Engineer: The target is RaiA, a ribosome-associated translation inhibitor from Bacteroidota. The site spans several strands and a neighbouring helix.

Target sequence: MEIKIHSVHFHADQKLIDFINDKLSRIEQIFDKIHEAEVFLKLDANSHEVRDKIAEIKLNLPGKILFCEERSKVFEESVDEAVSHMLRQVKKYKEKIQGE

Starting nanobody, numbered sequentially: EVQLVESGGGLVQPGGSLRLSCAASGFTFSNYFMSWVRQAPGKGLEWIGTITRSGSAYYNPSLKSLVTISRDNSKNTLYLQMNSLRAEDTATYYCAAVRDIFVTTDDFNFDYWGQGTTVTVSS

Folding the sequences together gives this model.
Amino acid sequence: MEIKIHSVHFHADQKLIDFINDKLSRIEQIFDKIHEAEVFLKLDANSHEVRDKIAEIKLNLPGKILFCEERSKVFEESVDEAVSHMLRQVKKYKEKIQGE
Amino acid sequence: EVQLVESGGGLVQPGGSLRLSCAASGFTFSNYFMSWVRQAPGKGLEWIGTITRSGSAYYNPSLKSLVTISRDNSKNTLYLQMNSLRAEDTATYYCAAVRDIFVTTDDFNFDYWGQGTTVTVSS
Repeated sequence: MEIKIHSVHFHADQKLIDFINDKLSRIEQIFDKIHEAEVFLKLDANSHEVRDKIAEIKLNLPGKILFCEERSKVFEESVDEAVSHMLRQVKKYKEKIQGE
Repeated sequence: EVQLVESGGGLVQPGGSLRLSCAASGFTFSNYFMSWVRQAPGKGLEWIGTITRSGSAYYNPSLKSLVTISRDNSKNTLYLQMNSLRAEDTATYYCAAVRDIFVTTDDFNFDYWGQGTTVTVSS
């Protein structure tokens, strides 16, 4: 699985990058034919709320693309919530193609 | 009561452009992924594209050069700009909403659907 991590208008530190890679590896462990994972880390510039750390995740599967977006007060929480949604969807996809 | 109401459909000549609107009410528009889906006469549903809550748009690769999706959360409105229209773009165009996650292929399991607006491309 090819992994691309983008931080929009800021520099993500190595601890955050390592956290994201670790969480994405959990998805690959359940389905190893994922072509690509892209993560977009954004700050919501139009929000006065504490929950302004956005994580968008795009998974490129054979014949299907999954998108998820979560927000929280820290990027790690947003990523973790997005990965949890993705794990459920990847499991459903795997079951569908294996059940014929 | 939730409503998604498409408008802006009609007859257009090949090579022309058209902008569709989808007015939303009865739910928190800014919390939803918004999608455009179309159905040509006698055909199945075709996903056009989806725009995230924060405004990132993702498109069906076969349509990517022809369409632009945008949203205005202050007006609860979703837009579809179509350019270089062809006869095969004749279809009913639907807007649709889903809260948490969206899938690009044959999973049209949206929470809310509009009634559709018809676009006819004919010379």

Analyst: All structures and binding effects here are computed estimates that only experiments could confirm.

Engineer: In CDR2, Thr52 hydrogen-bonds to target Glu69; in CDR3, Thr104 contacts target Ile65 and Phe67. Would p.Thr52Ile + p.Thr104Ala raise or lower binding?

Analyst: Neither; predicted binding is about the same, so the start remains the incumbent. Ile52 rests against target Glu56, Ala104 keeps the backbone pairing with Ile65, and Thr105 bonds to target Gly63. New contacts may offset the lost side-chain bonds.

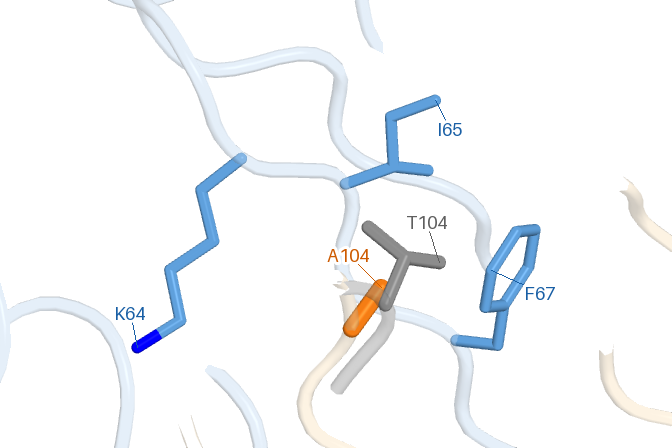
The p.Thr104Ala edit beside Lys64, Ile65 and Phe67, with the old side chain gray, the new orange and target residues blue. The close-ups each come from a single predicted structure, whose polar contacts are dashed; the description keeps to bonds found in a majority of the models.

Engineer: Phe102 pairs backbones with target Phe67, and Thr105 touches target Lys64. Label p.Phe102Val + p.Thr105Ser as gain, loss or neutral.

Analyst: A large predicted gain, making this the incumbent. Val102 keeps the pairing, Ser105 hydrogen-bonds to Lys64, and binder Asp107 gains salt bridges to target Lys64 and Lys96. Smaller side chains may let the loop settle against these lysines.

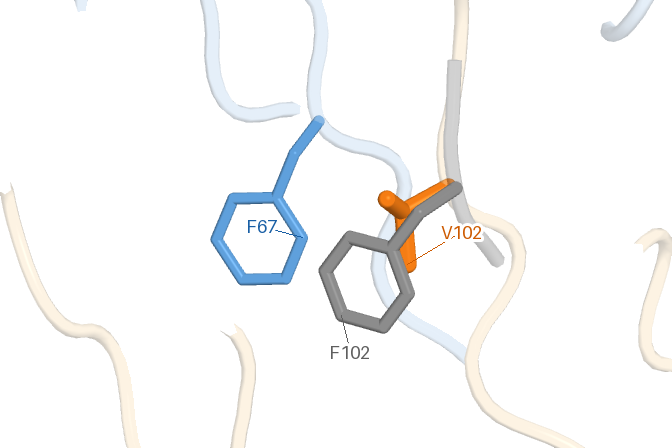
The p.Phe102Val edit beside target Phe67.

Engineer: CDR1's Phe33 lies against target Cys68 and Glu69, while Thr104 bonds to target Ile65. What does p.Phe33Tyr + p.Thr104Tyr do?

Analyst: It greatly impairs predicted binding. Tyr33 adds a bond to Glu69's backbone, but threonine's side-chain bond disappears, as do binder Arg53's salt bridge to Glu69 and Ser105's bond to target Lys64. Added bulk may unsettle the loops.

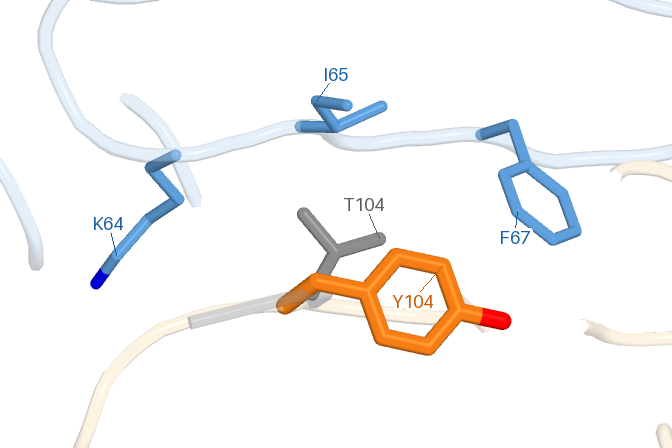
The p.Thr104Tyr edit beside target Lys64, Ile65 and Phe67.

Engineer: Val103 touches target Lys64 and Leu66, flanking Thr104's partner Ile65. Does p.Val103Gly + p.Thr104Ser hurt?

Analyst: Yes, it hurts modelled binding. Gly103 pairs backbones with target Phe67, but Ser104 only grazes the strand. Losing the Ile65 bonds may outweigh that addition.

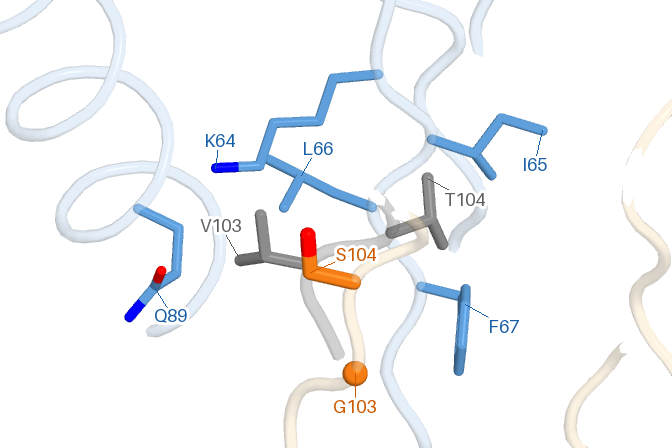
Edits p.Val103Gly + p.Thr104Ser along target Lys64 to Phe67.

Engineer: Ser56 hydrogen-bonds to target Lys42 and Glu56, and Tyr58 also bonds to Glu56. My budget covers only improvements. Does p.Ser56Thr + p.Tyr58Phe qualify?

Analyst: It doesn't; predicted binding falls sharply. Thr56 keeps Lys42 and Phe58 still touches target Phe67, but neither bonds to Glu56, possibly leaving that carboxylate short of partners.

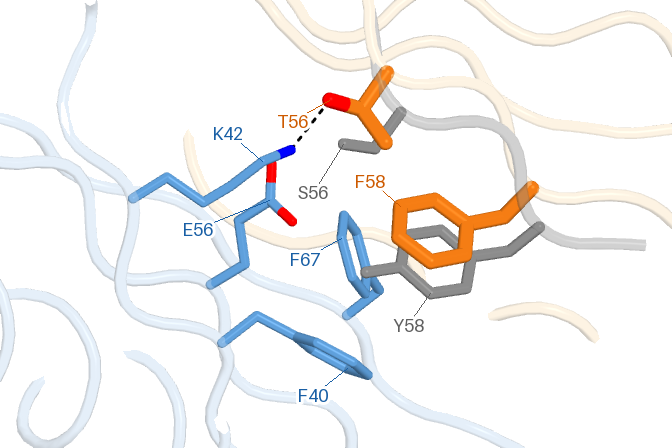
Edits p.Ser56Thr + p.Tyr58Phe near target Lys42, Glu56 and Phe67.

Engineer: Tyr58 contacts target Glu56 and Phe67; Asp100 touches target His85, near the like-charged Glu70. Would p.Tyr58Met + p.Asp100Trp raise or lower binding?

Analyst: Lower it greatly, by prediction, with no reliable pose. Losing tyrosine's hydroxyl or accommodating tryptophan could outweigh any relief from repulsion.

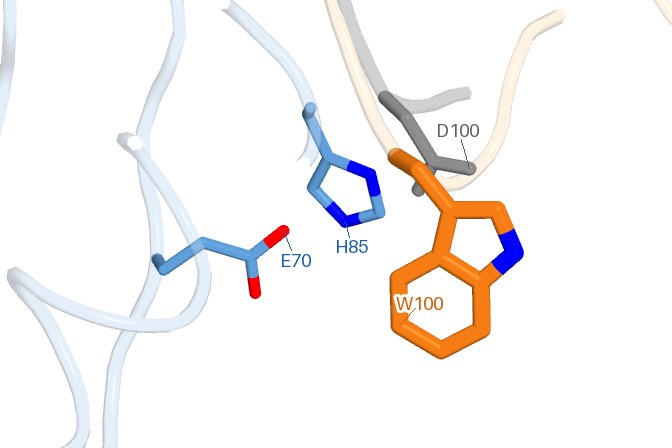
The p.Asp100Trp edit near target Glu70 and His85.

Engineer: Ser56 bonds to target Lys42 and Glu56; Asp107 bridges target Lys64 and Lys96. Is p.Ser56Thr + p.Asp107Asn a gain, loss or neutral?

Analyst: A large computed loss. Thr56 retains both bonds, while Asn107 merely brushes Lys96, suggesting that the salt bridges matter in this loop arrangement.

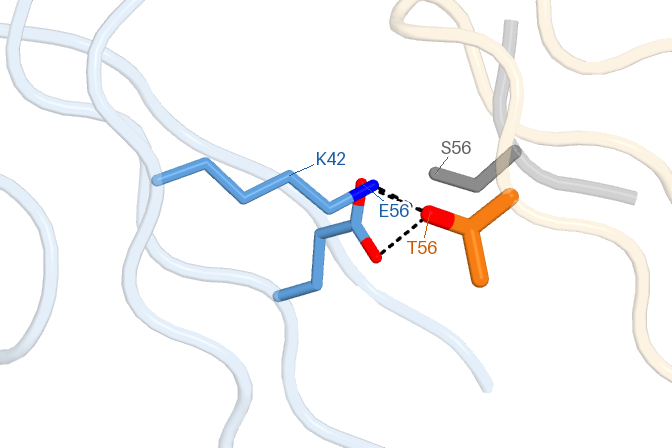
The p.Ser56Thr edit beside target Lys42 and Glu56.

Engineer: Arg53 bridges target Glu69 and Glu70, while Thr104 and Ser105 bond to target Ile65 and Lys64. Explain the effect of p.Arg53Asp + p.Thr104Ala + p.Ser105Arg.

Analyst: It severely impairs expected binding, and the mutant cannot be placed confidently. Aspartate near glutamates and arginine near lysine plausibly cause repulsion.

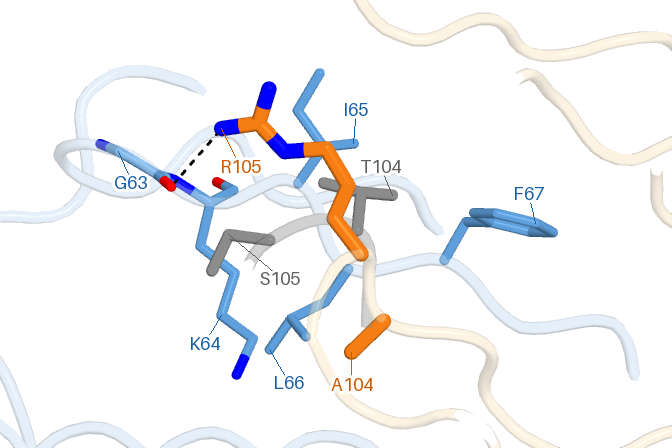
Edits p.Thr104Ala + p.Ser105Arg along target Gly63 to Phe67.

Engineer: With Arg53 engaging those glutamates and Ser56 engaging target Lys42 and Glu56, does p.Arg53Glu + p.Ser56Thr hurt?

Analyst: Yes, predicted binding suffers badly. No dependable pose emerges; charge reversal beside an acidic patch is a likely contributor.

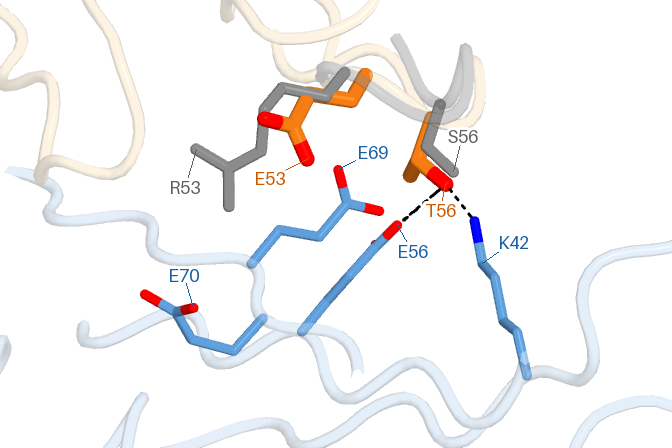
Edits p.Arg53Glu + p.Ser56Thr near target Lys42, Glu56, Glu69 and Glu70.

Engineer: Thr52 and Tyr58 bond to target Glu69 and Glu56, respectively. Does p.Thr52Lys + p.Tyr58Ile merit my budget?

Analyst: It doesn't; computed binding drops steeply, and the pose is uncertain. Removing two hydroxyls that serve target carboxylates may be the cause.

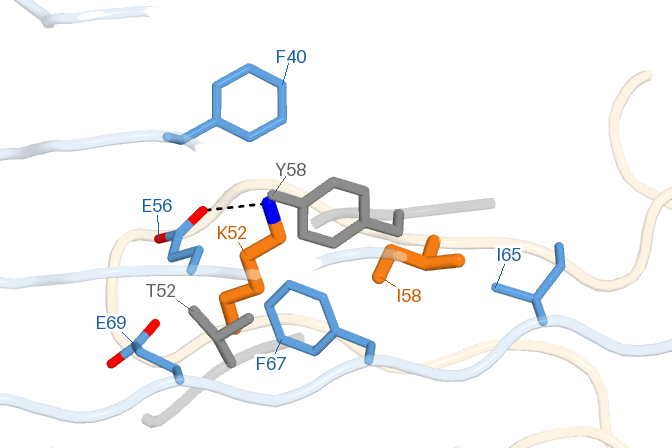
Edits p.Thr52Lys + p.Tyr58Ile near target Glu56, Phe67 and Glu69.

Engineer: Ser56 contacts target Lys42 and Glu56, whereas Asn109 scarcely reaches target Gln89. Would p.Ser56Tyr + p.Asn109Leu raise or lower binding?

Analyst: Lower it substantially, the prediction says. A rigid ring might crowd CDR2, but there is no trustworthy pose to show it.

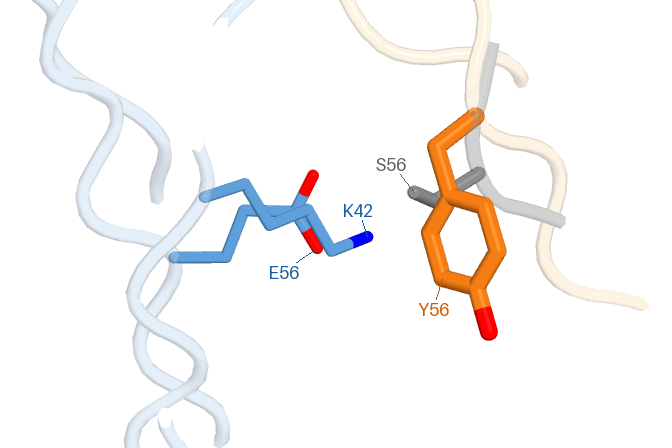
The p.Ser56Tyr edit beside target Lys42 and Glu56.

Engineer: Phe33 touches target Cys68 and Glu69, Ser54 bonds to target Lys42, Glu56 and Glu69, and Asp100 touches target His85. How would you label p.Phe33Ser + p.Ser54Thr + p.Asp100Leu?

Analyst: A large predicted loss, with contacts unresolved. Lost aromatic packing or a disturbed Ser54 network could each contribute.

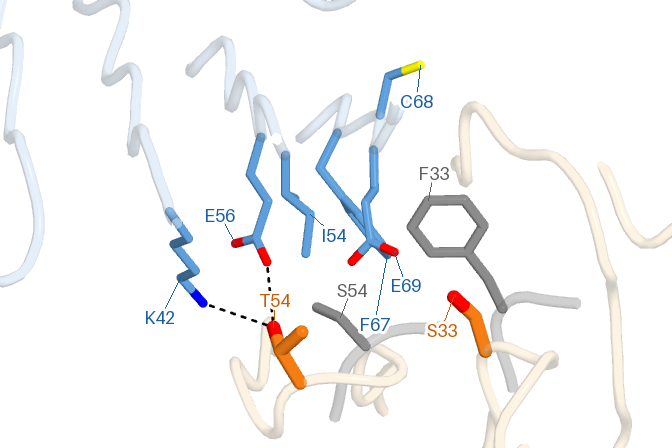
Edits p.Phe33Ser + p.Ser54Thr near target Lys42, Glu56, Cys68 and Glu69.

Engineer: Tyr58 bonds to target Glu56, and Thr104 to target Ile65. What does p.Tyr58Val + p.Thr104Tyr do?

Analyst: It strongly impairs modelled binding. Val58 meets target Lys58, Ile65 and Phe67, and Tyr104 meets target Lys64 and Leu66. That packing apparently cannot replace the lost hydrogen bonds.

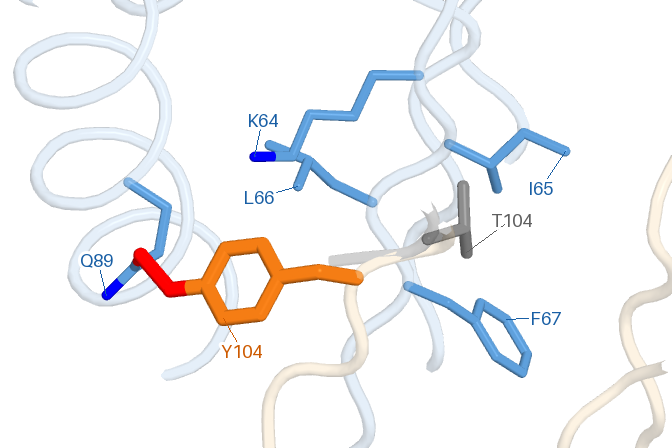
The p.Thr104Tyr edit along target Lys64 to Phe67.

Engineer: Thr52 bonds to target Glu69, and Val102 pairs with target Phe67. Does p.Thr52Asn + p.Val102Tyr hurt?

Analyst: Yes, expected binding is far weaker, without a credible pose. An aromatic at 102 may fit poorly, consistent with the gain when phenylalanine is replaced, though neither mutant isolates it.

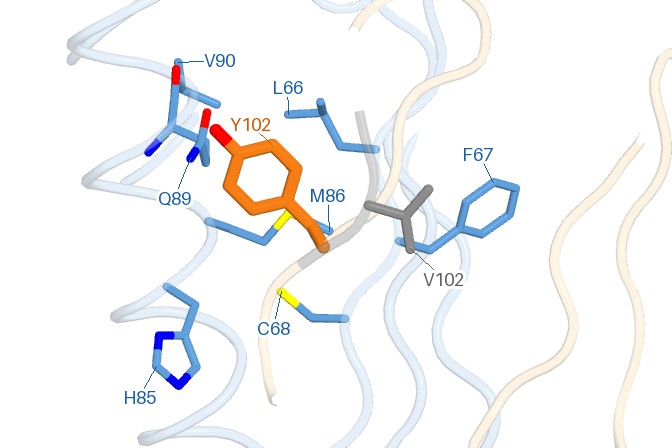
The p.Val102Tyr edit laid onto the incumbent's pose, near target Phe67, His85 and Gln89.

Engineer: Asp100 touches target His85, Ile101 target Met86 and Gln89, and Val103 target Lys64 and Leu66. Does p.Asp100Ser + p.Ile101Phe + p.Val103Gly qualify as an improvement?

Analyst: It doesn't; predicted binding plunges. Phe101 meets target Phe67, Ser100 lacks a steady partner, and Gly103 skims Leu66. Binder Val102 loses its backbone pairing, probably loosening the loop.

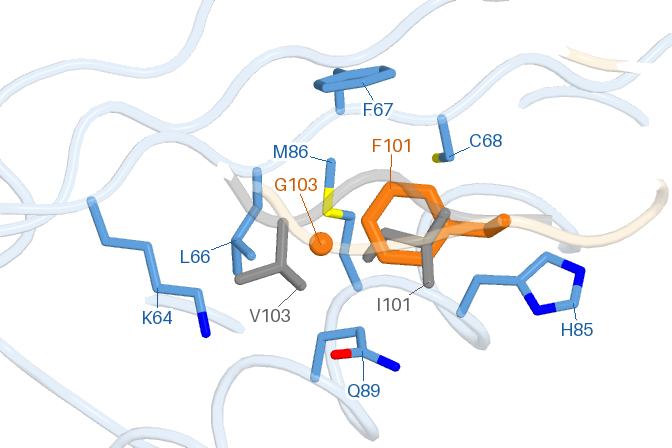
Edits p.Ile101Phe + p.Val103Gly near target Leu66, Phe67, Met86 and Gln89.

Engineer: Ile101 leans on the target helix, and Val103 on target Lys64 and Leu66. Would p.Ile101Asn + p.Val103Gly raise or lower binding?

Analyst: Raise it, by prediction, and this mutant becomes the incumbent. Asn101 pairs backbones with target Glu69 and hydrogen-bonds to Glu70, while Gly103 pairs with target Phe67. CDR3 seems to realign along the strand. Gly103 also occurs in losing mutants, so its value probably depends on its neighbours.

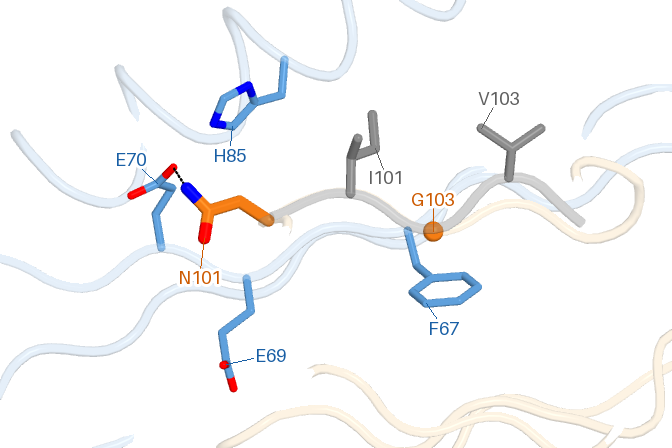
Edits p.Ile101Asn + p.Val103Gly near target Phe67, Glu69 and Glu70, with the old binder laid onto the new pose.

Engineer: Ser56 still bonds to target Lys42 and Glu56. Thr104 now touches target Lys64 and Leu66, and Asp107 has no stable partner. Label p.Ser56Met + p.Thr104Ser + p.Asp107Asn.

Analyst: A predicted gain, and the new incumbent. Met56 lies against target Phe40 and Glu56, and binder Thr52 adds a bond to Glu56. Ser104 makes only faint contact and Asn107 nothing steady. The CDR2 contacts may supply the benefit, while realignment has probably made 104 and 107 cheaper to change.

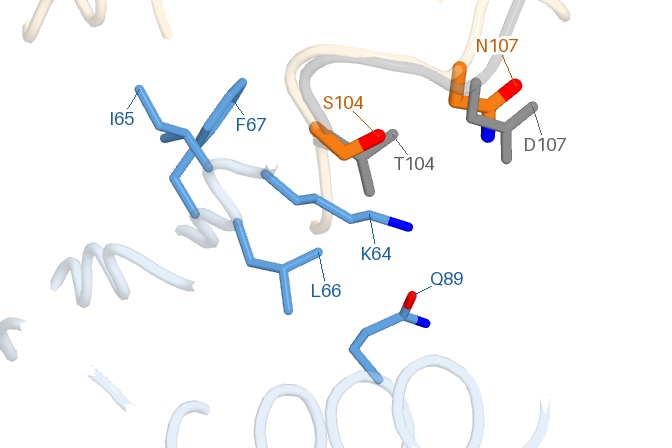
Edits p.Thr104Ser + p.Asp107Asn with target Lys64 to Phe67 and Gln89.

Engineer: Ser104 grazes the strand, and Ser105 now bonds to target Ile65 through both backbone and side chain. What does p.Ser104Gly + p.Ser105Gly do?

Analyst: It greatly impairs computed binding. Both glycines hardly touch the target, and the Ile65 bonds vanish. Consecutive glycines may leave this stretch too flexible to anchor.

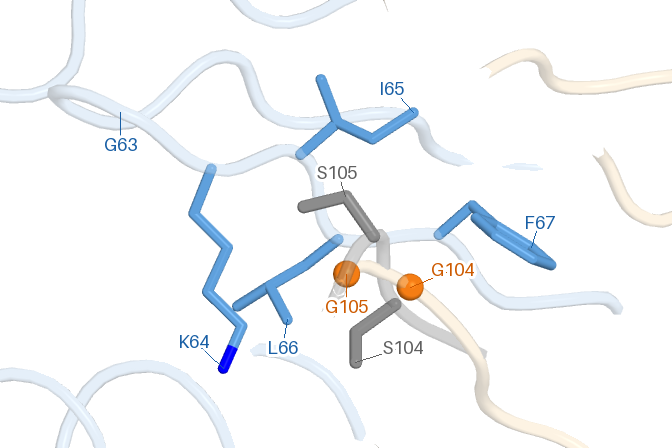
Edits p.Ser104Gly + p.Ser105Gly along target Gly63 to Phe67.

Engineer: Which design is best overall?

Analyst: The incumbent carrying p.Ser56Met + p.Ile101Asn + p.Phe102Val + p.Val103Gly + p.Thr104Ser + p.Thr105Ser + p.Asp107Asn. It is predicted to bind far better than the start, with a confidently modelled interface.

Final sequence: EVQLVESGGGLVQPGGSLRLSCAASGFTFSNYFMSWVRQAPGKGLEWIGTITRSGMAYYNPSLKSLVTISRDNSKNTLYLQMNSLRAEDTATYYCAAVRDNVGSSDNFNFDYWGQGTTVTVSS

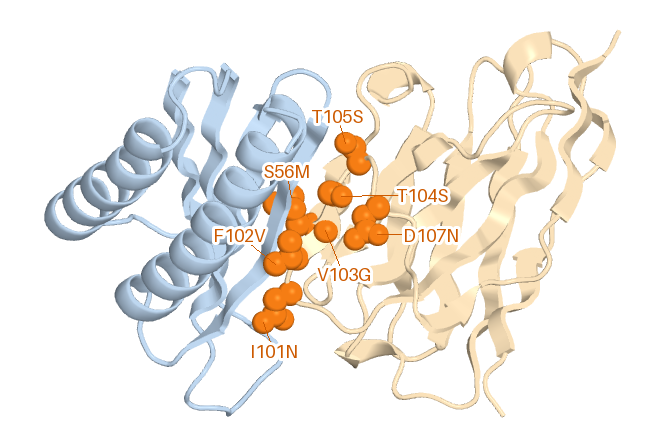
The final complex, with the target pale blue, the binder pale orange and side chains differing from the start as orange spheres.

Engineer: What does this target want from a binder?

Analyst: The predictions favor a CDR3 that pairs backbones with the target strand: Asn101 with Glu69, Gly103 with Phe67 and Ser105 with Ile65, leaving compact Val102 against the helix. In CDR2, they favor hydroxyls at 52, 54 and 58 around target Glu56 and Glu69, positive Arg53 beside Glu69, and flexible, hydrophobic Met56 against target Phe40. The binder's Phe33 and Tyr58 rings cover target Phe67.

They disfavor acids at binder position 53, replacing Tyr58, aromatics at 102 or 104, and paired glycines at 104 and 105. Because every mutant combines edits, these single-position preferences remain inferences.